# Reading a minibinder interface, mutation by mutation

The target is a carboxymuconolactone decarboxylase-like domain-containing protein from a candidate-phyla bacterium, possibly just one domain of it: MAAVMRLGLDEIGVTELMAVTEHSRALATAAAGLLLESLDGERSLVSPVTPPVDDPGVKKLLDEIAVAVPPSMGRAEIPLLWRVLARNPHYLASTWRKEQVVMRAAAFSERDKRRTALGVSMAMRARYMIEYHTAILRAAGDGDDDLLEILGVVDHYTTLNTLSEGMQIESDIKPPA

The starting binder has 66 residues: SLEEKIREFVREELRKALERGENPAEAFSIAFNAAYDEFEDEIGDDYGLLYKVEKIILEVIKELSS

Backbone model:
């Protein structure tokens, strides 16, 4: 956020970036809370929706997602996050459609917005969302150097925030002098 | 018009969220979800209208924050 503001973006551009950041944090939180670490990336706290789907609205949304999101890591055609969120049809619909709105090219390109979303996911250490956004960026033409550049910026920012938080934690743990 | 109805609805939702102390990014998400719920029949899969809803929310946040 601070580095983008130093680039002199107008107020509309800043507000647009805030929307991307908040949406990305919300997805990272959902993934962290609902998905489990696993070698195949297919474990979740609750059972995902599995086709065939009776609800035509859910089916339509899952079909949209299947087209819009490239296959990640050779797993299921529809990403696990969306199949899990589909257990709440309204939340699936609002969340997926919000992503389409927020990530759309406007003041920022879709690709730059996706890079921002990846950076947010890295800062939150949200492994699933890192892989999710990376897959989309690679399909859009990002290479290793592009992704390493994002990681380097986020790592520096995260280190400064972690150092600040760590000093507070260290103060709490260390005996007072 | 529908746009005016959406704007007035969004303004009230944002006013309530900001009065509760929600930061603008969280207020955006609250207002978007609320507008989606209220106008779901009109919105359907009309992404043009959804893009307008986003723009309206951003504009009203700016109005209420000034």
């Amino acid at each position: 956020m601070a580095a983008v503001m130093r680039l002199g973006l107008d107020e509309i551009g800043v507000t647009e970036l805030m929307a991307v950041t908040e949406h990305s944090r919300a997805l990272a939180t959902a993934a962290a809370g609902l998905l489990l670490e696993s070698l195949d990336g297919e474990r979740s706290l609750v059972s995902p929706v599995t086709p065939p789907v009776d609800d035509p609205g859910v089916k339509k949304l899952l079909d949209e997602i299947a087209v819009a999101v490239p296959p990640s890591m050779g797993r299921a055609e529809i990403p696990l996050l969306w199949r899990v969120l589909a257990r709440n049809p309204h939340y699936l619909a609002s969340t997926w459609r919000k992503e389409q709105v927020v990530m759309r090219a406007a003041a920022f390109s879709e690709r730059d917005k996706r890079r921002t979303a990846l950076g947010v996911s890295m800062a939150m250490r949200a492994r699933y969302m890192i892989e999710y956004h990376t897959a989309i960026l690679r399909a859009a033409g990002d290479g290793d150097d592009d992704l390493l550049e994002i990681l380097g910026v986020v790592d520096h920012y995260t280190t400064l925030n972690t150092l600040s938080e760590g000093m507070q934690i260290e103060s709490d743990i260390k005996p007072p002098a | 018009s529908l746009e005016e109805k959406i704007r007035e609805f969004v303004r009230e939702e944002l006013r309530k969220a900001l009065e509760r102390g929600e930061n603008p990014a969280e207020a955006f998400s609250i207002a978007f979800n609320a507008a989606y719920d209220e106008f779901e029949d009109e919105i359907g899969d009309d992404y043009g209208l959804l893009y307008k809803v986003e723009k309206i929310i951003l504009e009203v946040i700016k109005e209420l924050s000034s």

The site is mostly helical. It combines the target's nonpolar Met18, Ala19, Val101 and Val102 with polar neighbors such as His90, Arg97 and Lys98. The binder meets it with its second and third helices and the loop between them.

Nothing here was measured: every structure and outcome is a computed prediction. Each round mutates the working design, meaning the best one so far.

## Round 1: N33D

The binder's Asn33, on helix 2, has no stable contact with the target. The computed effect of N33D on binding is negative, and the starting design stays.

The variant cannot be placed on the target with confidence. Aspartate adds a negative charge and removes a hydrogen bond donor, but the contacts don't explain the loss.

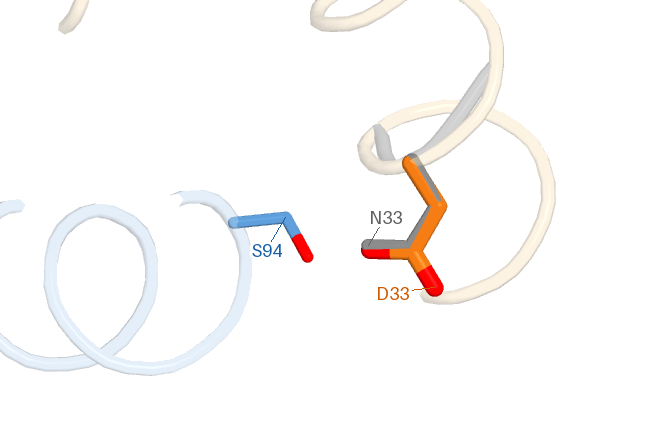
N33D laid onto the earlier pose near target Ser94, with the old side chain gray, the new one orange and target residues blue. Dashes in these pictures mark polar contacts in a single prediction; the description keeps to bonds found in a majority of the models.

## Round 2: E54L + L58F

On binder helix 3, Glu54 rests against the target's Val101 and Leu58 against its Thr15. The double mutant is predicted to underperform the working design and is dropped.

Its pose is uncertain. Both mutations add hydrophobic surface, which evidently is not enough, though either could be responsible.

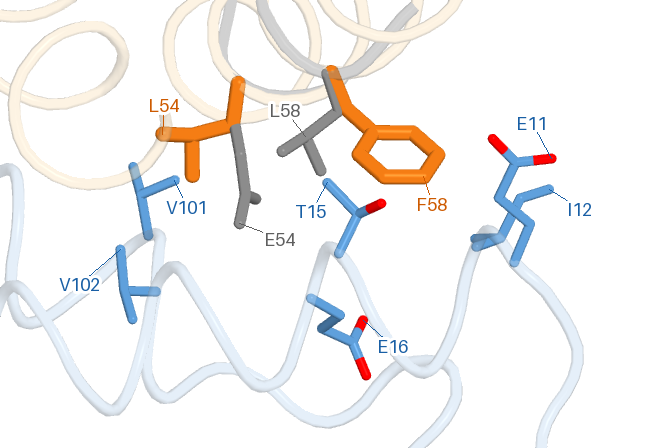
E54L + L58F laid onto the earlier pose, with target Ile12, Thr15, Glu16 and Val101.

## Round 3: L50D

The binder's Leu50 lies against the target's Arg97. With aspartate there, it is expected to bind more weakly, so leucine stays.

No reliable pose emerges. An acid beside an arginine sounds attractive, but arginine also has a hydrocarbon stem, and a nonpolar neighbor probably suits this spot better.

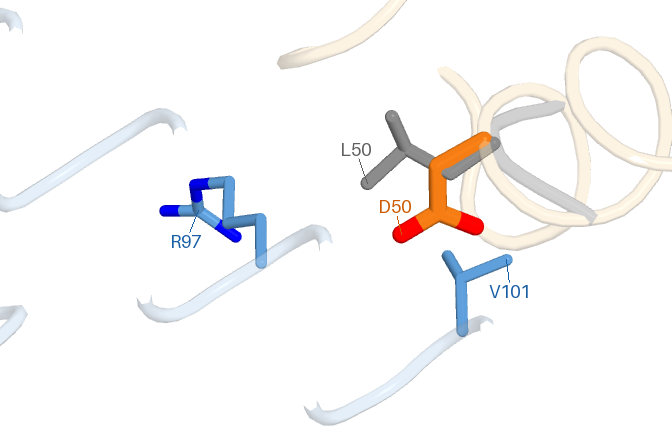
L50D laid onto the earlier pose, beside target Arg97 and Val101.

## Round 4: Y51W

The binder's Tyr51 sits against the target's Val101 and Arg104. The prediction is that Y51W makes a less potent binder, and it is set aside.

The model cannot settle on a placement. Tryptophan's larger ring system may fit poorly where tyrosine lies.

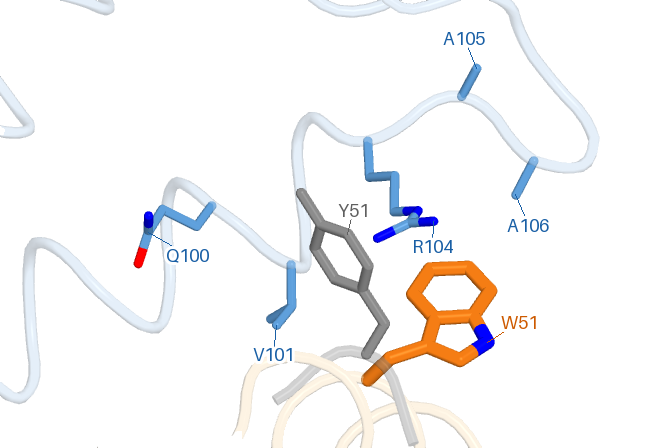
Y51W, with target Gln100, Val101 and Arg104.

## Round 5: D37E + L50F

The binder's Asp37 hydrogen bonds to the target's His90, while Leu50 touches its Arg97. Together, these mutations compute as unfavorable for binding, and neither is kept.

The pose is again doubtful. Both side chains grow, so crowding is plausible, but their effects cannot be separated.

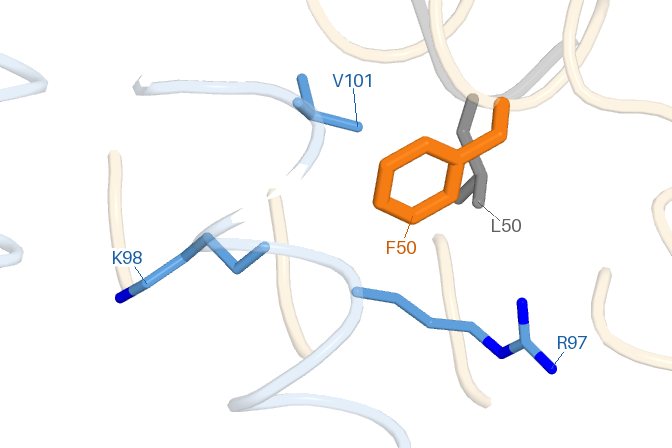
L50F laid onto the earlier pose, with target Arg97, Lys98 and Val101.

## Round 6: F32Y

The binder's Phe32 nestles against the target's Lys98 and Val101. In the model, F32Y falls short of the working design, so phenylalanine remains.

There is no trustworthy pose to inspect. The only addition is a hydroxyl, which may lack room or a hydrogen bond partner.

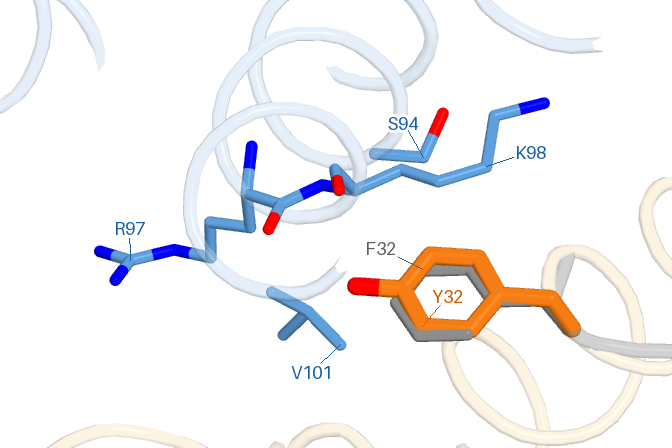
F32Y laid onto the earlier pose, among target Ser94, Arg97, Lys98 and Val101.

## Round 7: K55Q + S65Q

Neither Lys55 nor Ser65, both on binder helix 3, makes a lasting contact with the target. The variant is predicted to bind about as strongly as the working design, which stays in place.

Gln55 remains out of contact, and Gln65 only grazes the target's Ser171. Both probably lie too far out to matter much.

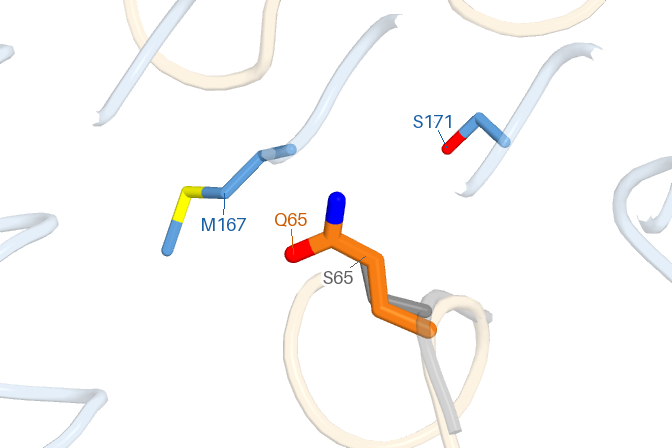
S65Q near target Met167 and Ser171, with the old binder laid onto the new pose.

## Round 8: D37T

This mutation replaces the binder's Asp37, the hydrogen bond partner of the target's His90. Predicted potency is roughly unchanged, and D37T is not adopted.

Thr37 makes no steady contact, and the binder's Tyr36 also loses its hydrogen bond to the target's Arg97. Neither bond seems essential, perhaps because water can satisfy those groups nearly as well.

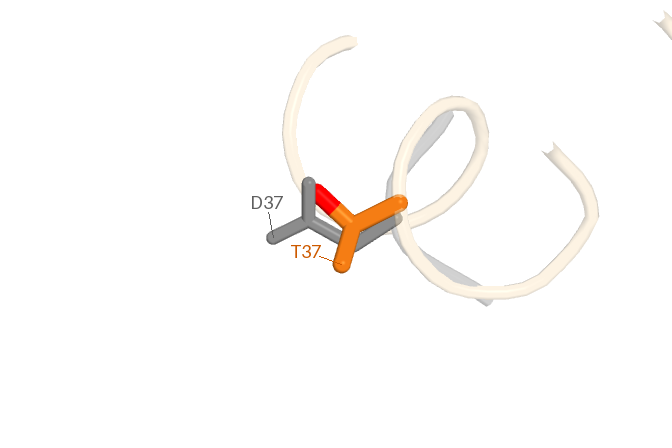
D37T with the old binder laid onto the new pose, and no target residue close enough to draw.

## Round 9: A25G + Y36F

On binder helix 2, Ala25 touches the target's Met18. Tyr36 lies across the target's His90, Ser94 and Arg97, hydrogen bonding to the arginine. The computed effect on binding is strongly positive, and this becomes the working design.

Gly25 just brushes the target's Met18, Ala19 and Glu22, while Phe36 rests on its Ala93, Ser94 and Arg97. The binder's Glu26 now meets target Glu22, Phe32 reaches Arg97, and Asn33 hydrogen bonds to Lys98, although Tyr47 loses touch with Gln100. Trimming a methyl and a hydroxyl may let the helix sit closer, but neither mutation can be credited alone.

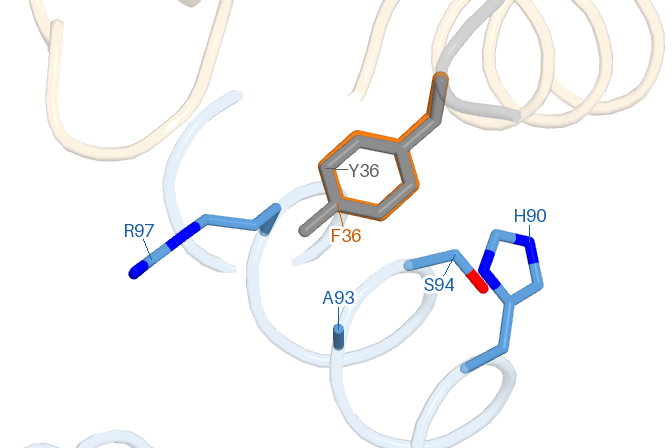
Y36F, with target His90, Ala93, Ser94 and Arg97.

## Round 10: G25L

The binder's Gly25 makes only light contact with the target's Met18, Ala19 and Glu22. G25L is predicted to underperform by a wide margin, so glycine stays.

The variant has no dependable pose. The helices probably pass too closely here to admit leucine, even with nonpolar neighbors on offer.

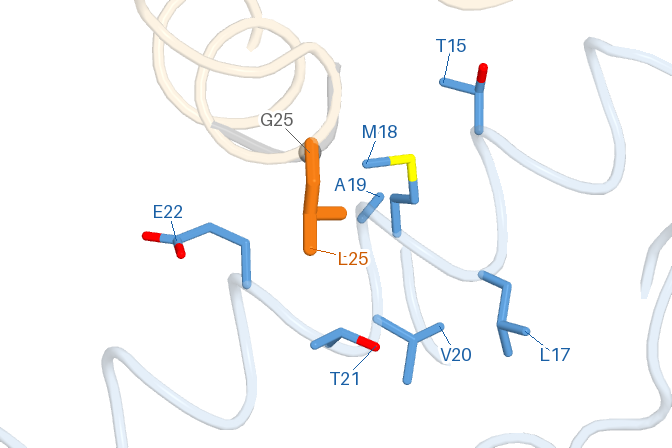
G25L laid onto the earlier pose, with target Met18, Ala19 and Glu22.

## Round 11: L58K

The binder's Leu58 leans on the target's Thr15. With lysine there, it is expected to bind more strongly, and L58K joins the working design.

Lys58 lies along the target's Ile12 and Glu16 and forms a salt bridge with the glutamate. Lysine likely does two jobs: its hydrocarbon stem supplies nonpolar contact while its tip pairs with the acid.

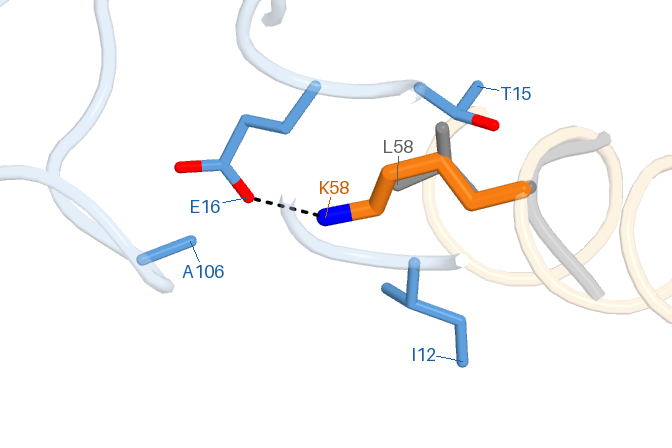
L58K, with target Ile12, Thr15 and Glu16.

## Round 12: L50H + E59Q

The binder's Leu50 now contacts the target's Arg97 and Val101, while Glu59 skims its Ile12. The pair is predicted to make the binder much less potent and is discarded.

The pose shifts, leaving His50 with a glancing contact to Val101 and Gln59 with nothing steady. Losing leucine's snug nonpolar fit would agree with the earlier variants at position 50, though E59Q may contribute.

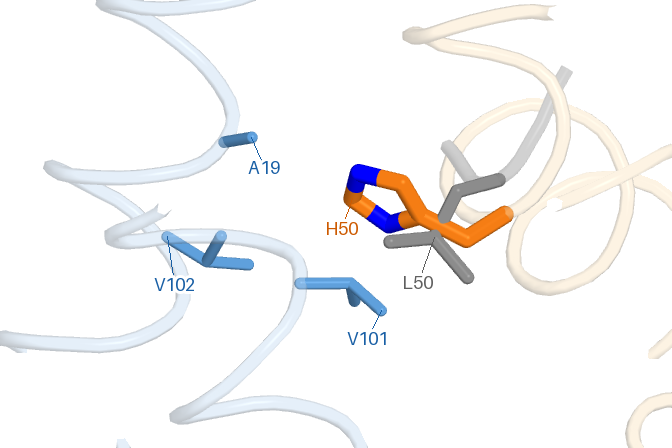
L50H near target Ala19, Val101 and Val102, with the old binder laid onto the new pose.

## Round 13: Y51M + K58R

The binder's Tyr51 touches the target's Val101 and Arg104, and Lys58 touches Ile12 and pairs with Glu16. The computed effect is sharply negative for binding, so both original residues stay.

Met51 keeps only Arg104. Arg58 contacts Ile12 and Thr15, but loses the salt bridge and comes near the like-charged Arg104. A new bridge from the binder's Glu54 to Arg104 does not compensate. Either mutation could be costly, and keeping a charge clearly need not keep its pairing.

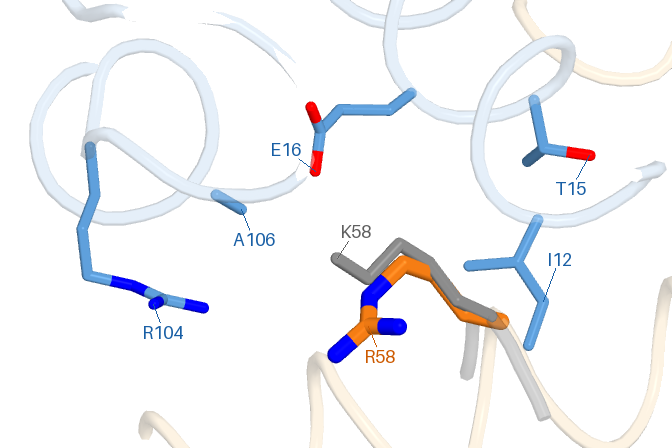
K58R, with target Ile12, Thr15, Glu16 and Arg104.

## Round 14: E26D + D45H

The binder's Glu26 touches the target's Glu22 despite their matching charges. Its loop residue Asp45 forms salt bridges with the target's Lys60 and Arg97. The variant trails the working design badly in the prediction and is dropped.

It adopts a different pose, with Asp26 hydrogen bonded to the target's Asn88 and His45 out of steady contact. Losing the loop's acid is a plausible cause, but it is not tested alone.

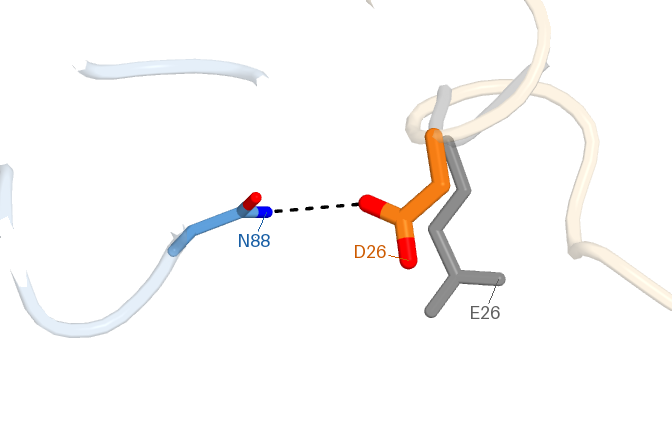
E26D near target Asn88, with the old binder laid onto the new pose.

## Round 15: K62A

The binder's Lys62, late in helix 3, rests on the target's Glu11 and Ile12. K62A is expected to bind far more weakly and is not kept.

Ala62 has no stable contact, and the binder docks differently. Lysine's long side chain probably helps anchor this end of the helix, and its charge may suit the nearby glutamate.

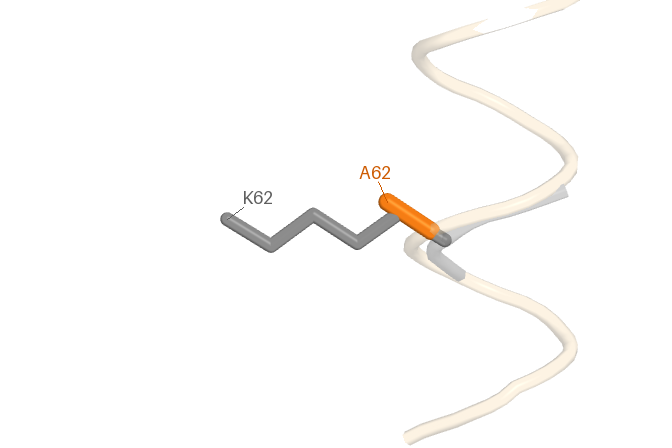
K62A with the old binder laid onto the new pose, and no target residue close enough to draw.

## Round 16: N23Q + K58A

The binder's loop residue Asn23 touches the target's Met18, and Lys58 engages its Ile12 and Glu16. Predicted potency falls steeply, so the working design stands.

Gln23 only brushes Met18, Ala58 only brushes Ile12, and the Glu16 salt bridge is gone. The binder's Asn33 and Leu50 lose target Lys98 and Val101 respectively, while Tyr47 gains Gln100 and Glu54 pairs with Arg104. The result fits a useful role for Lys58, though N23Q may share the blame.

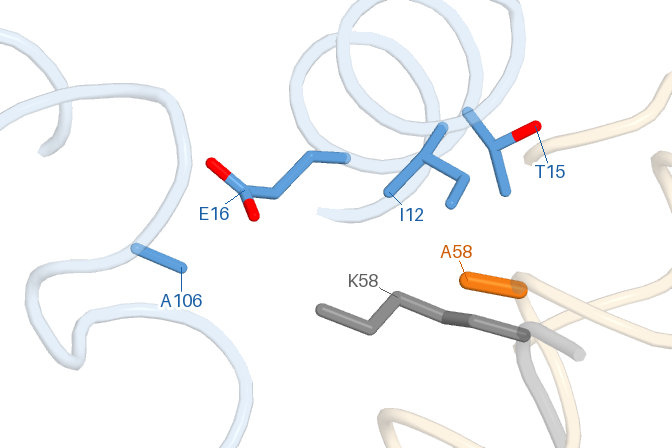
K58A, with target Ile12, Thr15 and Glu16.

## Round 17: G44V

The binder's Gly44, in the loop before helix 3, lightly touches the target's Arg97. G44V computes as highly unfavorable for binding, and glycine is retained.

The model finds no convincing placement. Glycine allows backbone angles that valine resists, so the mutation may distort the loop that presents Asp45.

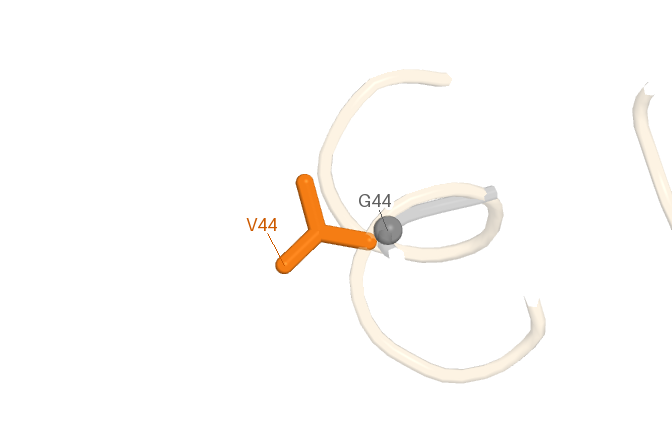
G44V laid onto the earlier pose, with no target residue close enough to draw.

## Round 18: F36Q + Y51M

The binder's Phe36 covers the target's His90, Ala93, Ser94 and Arg97, while Tyr51 meets its Val101 and Arg104. This variant is predicted to fall far behind the working design and is discarded.

The pose shifts: Gln36 just grazes Arg97, and Met51 moves to the target's Met18 and Ala19. The binder's Tyr47 picks up Val101, but the contacts that Glu26, Phe32 and Asn33 gained in round 9 disappear. Removing both rings probably loosens the fit, with each one's share unknown.

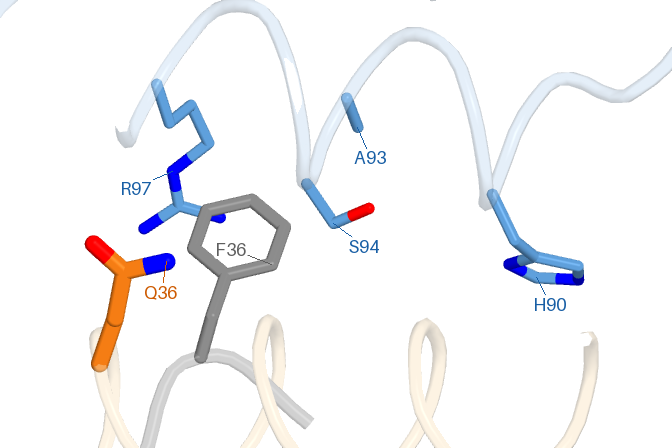
F36Q, with target His90, Ala93, Ser94 and Arg97.

## What this target wants from a binder

The best design comes from round 11 and carries A25G + Y36F + L58K: SLEEKIREFVREELRKALERGENPGEAFSIAFNAAFDEFEDEIGDDYGLLYKVEKIIKEVIKELSS

Its modelled interface is confident, and it is predicted to bind far better than the starting design.

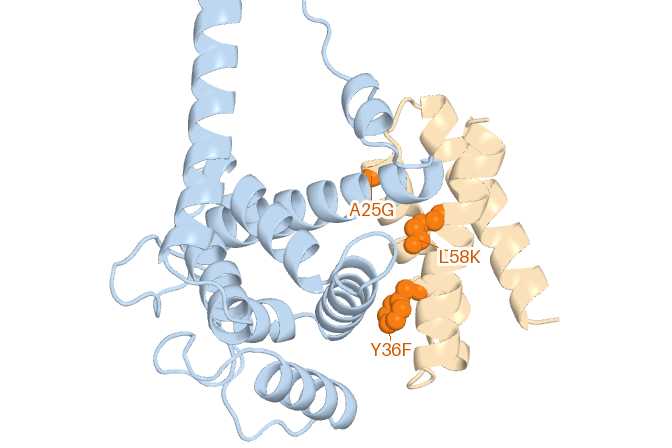
The final complex, with the target pale blue, the binder pale orange and the side chains that differ from the start as orange spheres.

The predictions favor a closely fitted, largely nonpolar center. On binder helix 2, that means Phe32 against the target's Arg97, Lys98 and Val101, and Phe36 over its His90, Ala93, Ser94 and Arg97, with very little bulk at position 25. Phe28 also meets target Ala19 and Val102, though it is never varied. On helix 3, they favor Leu50 and Tyr51 beside the target's Val101.

Around that center, they favor lysines at binder positions 58 and 62, lying along the target's Ile12 and reaching Glu16 and Glu11 respectively. The loop does best with Gly44 and, on less direct evidence, an acid at position 45 facing the target's Lys60 and Arg97.

The predictions argue against enlarging the binder's side chains at 25, 32, 44 or 51, putting an acid at 33 or 50, or shortening the contacting lysines. Positions 37, 55 and 65 appear more forgiving, at least for the neutral polar replacements tried.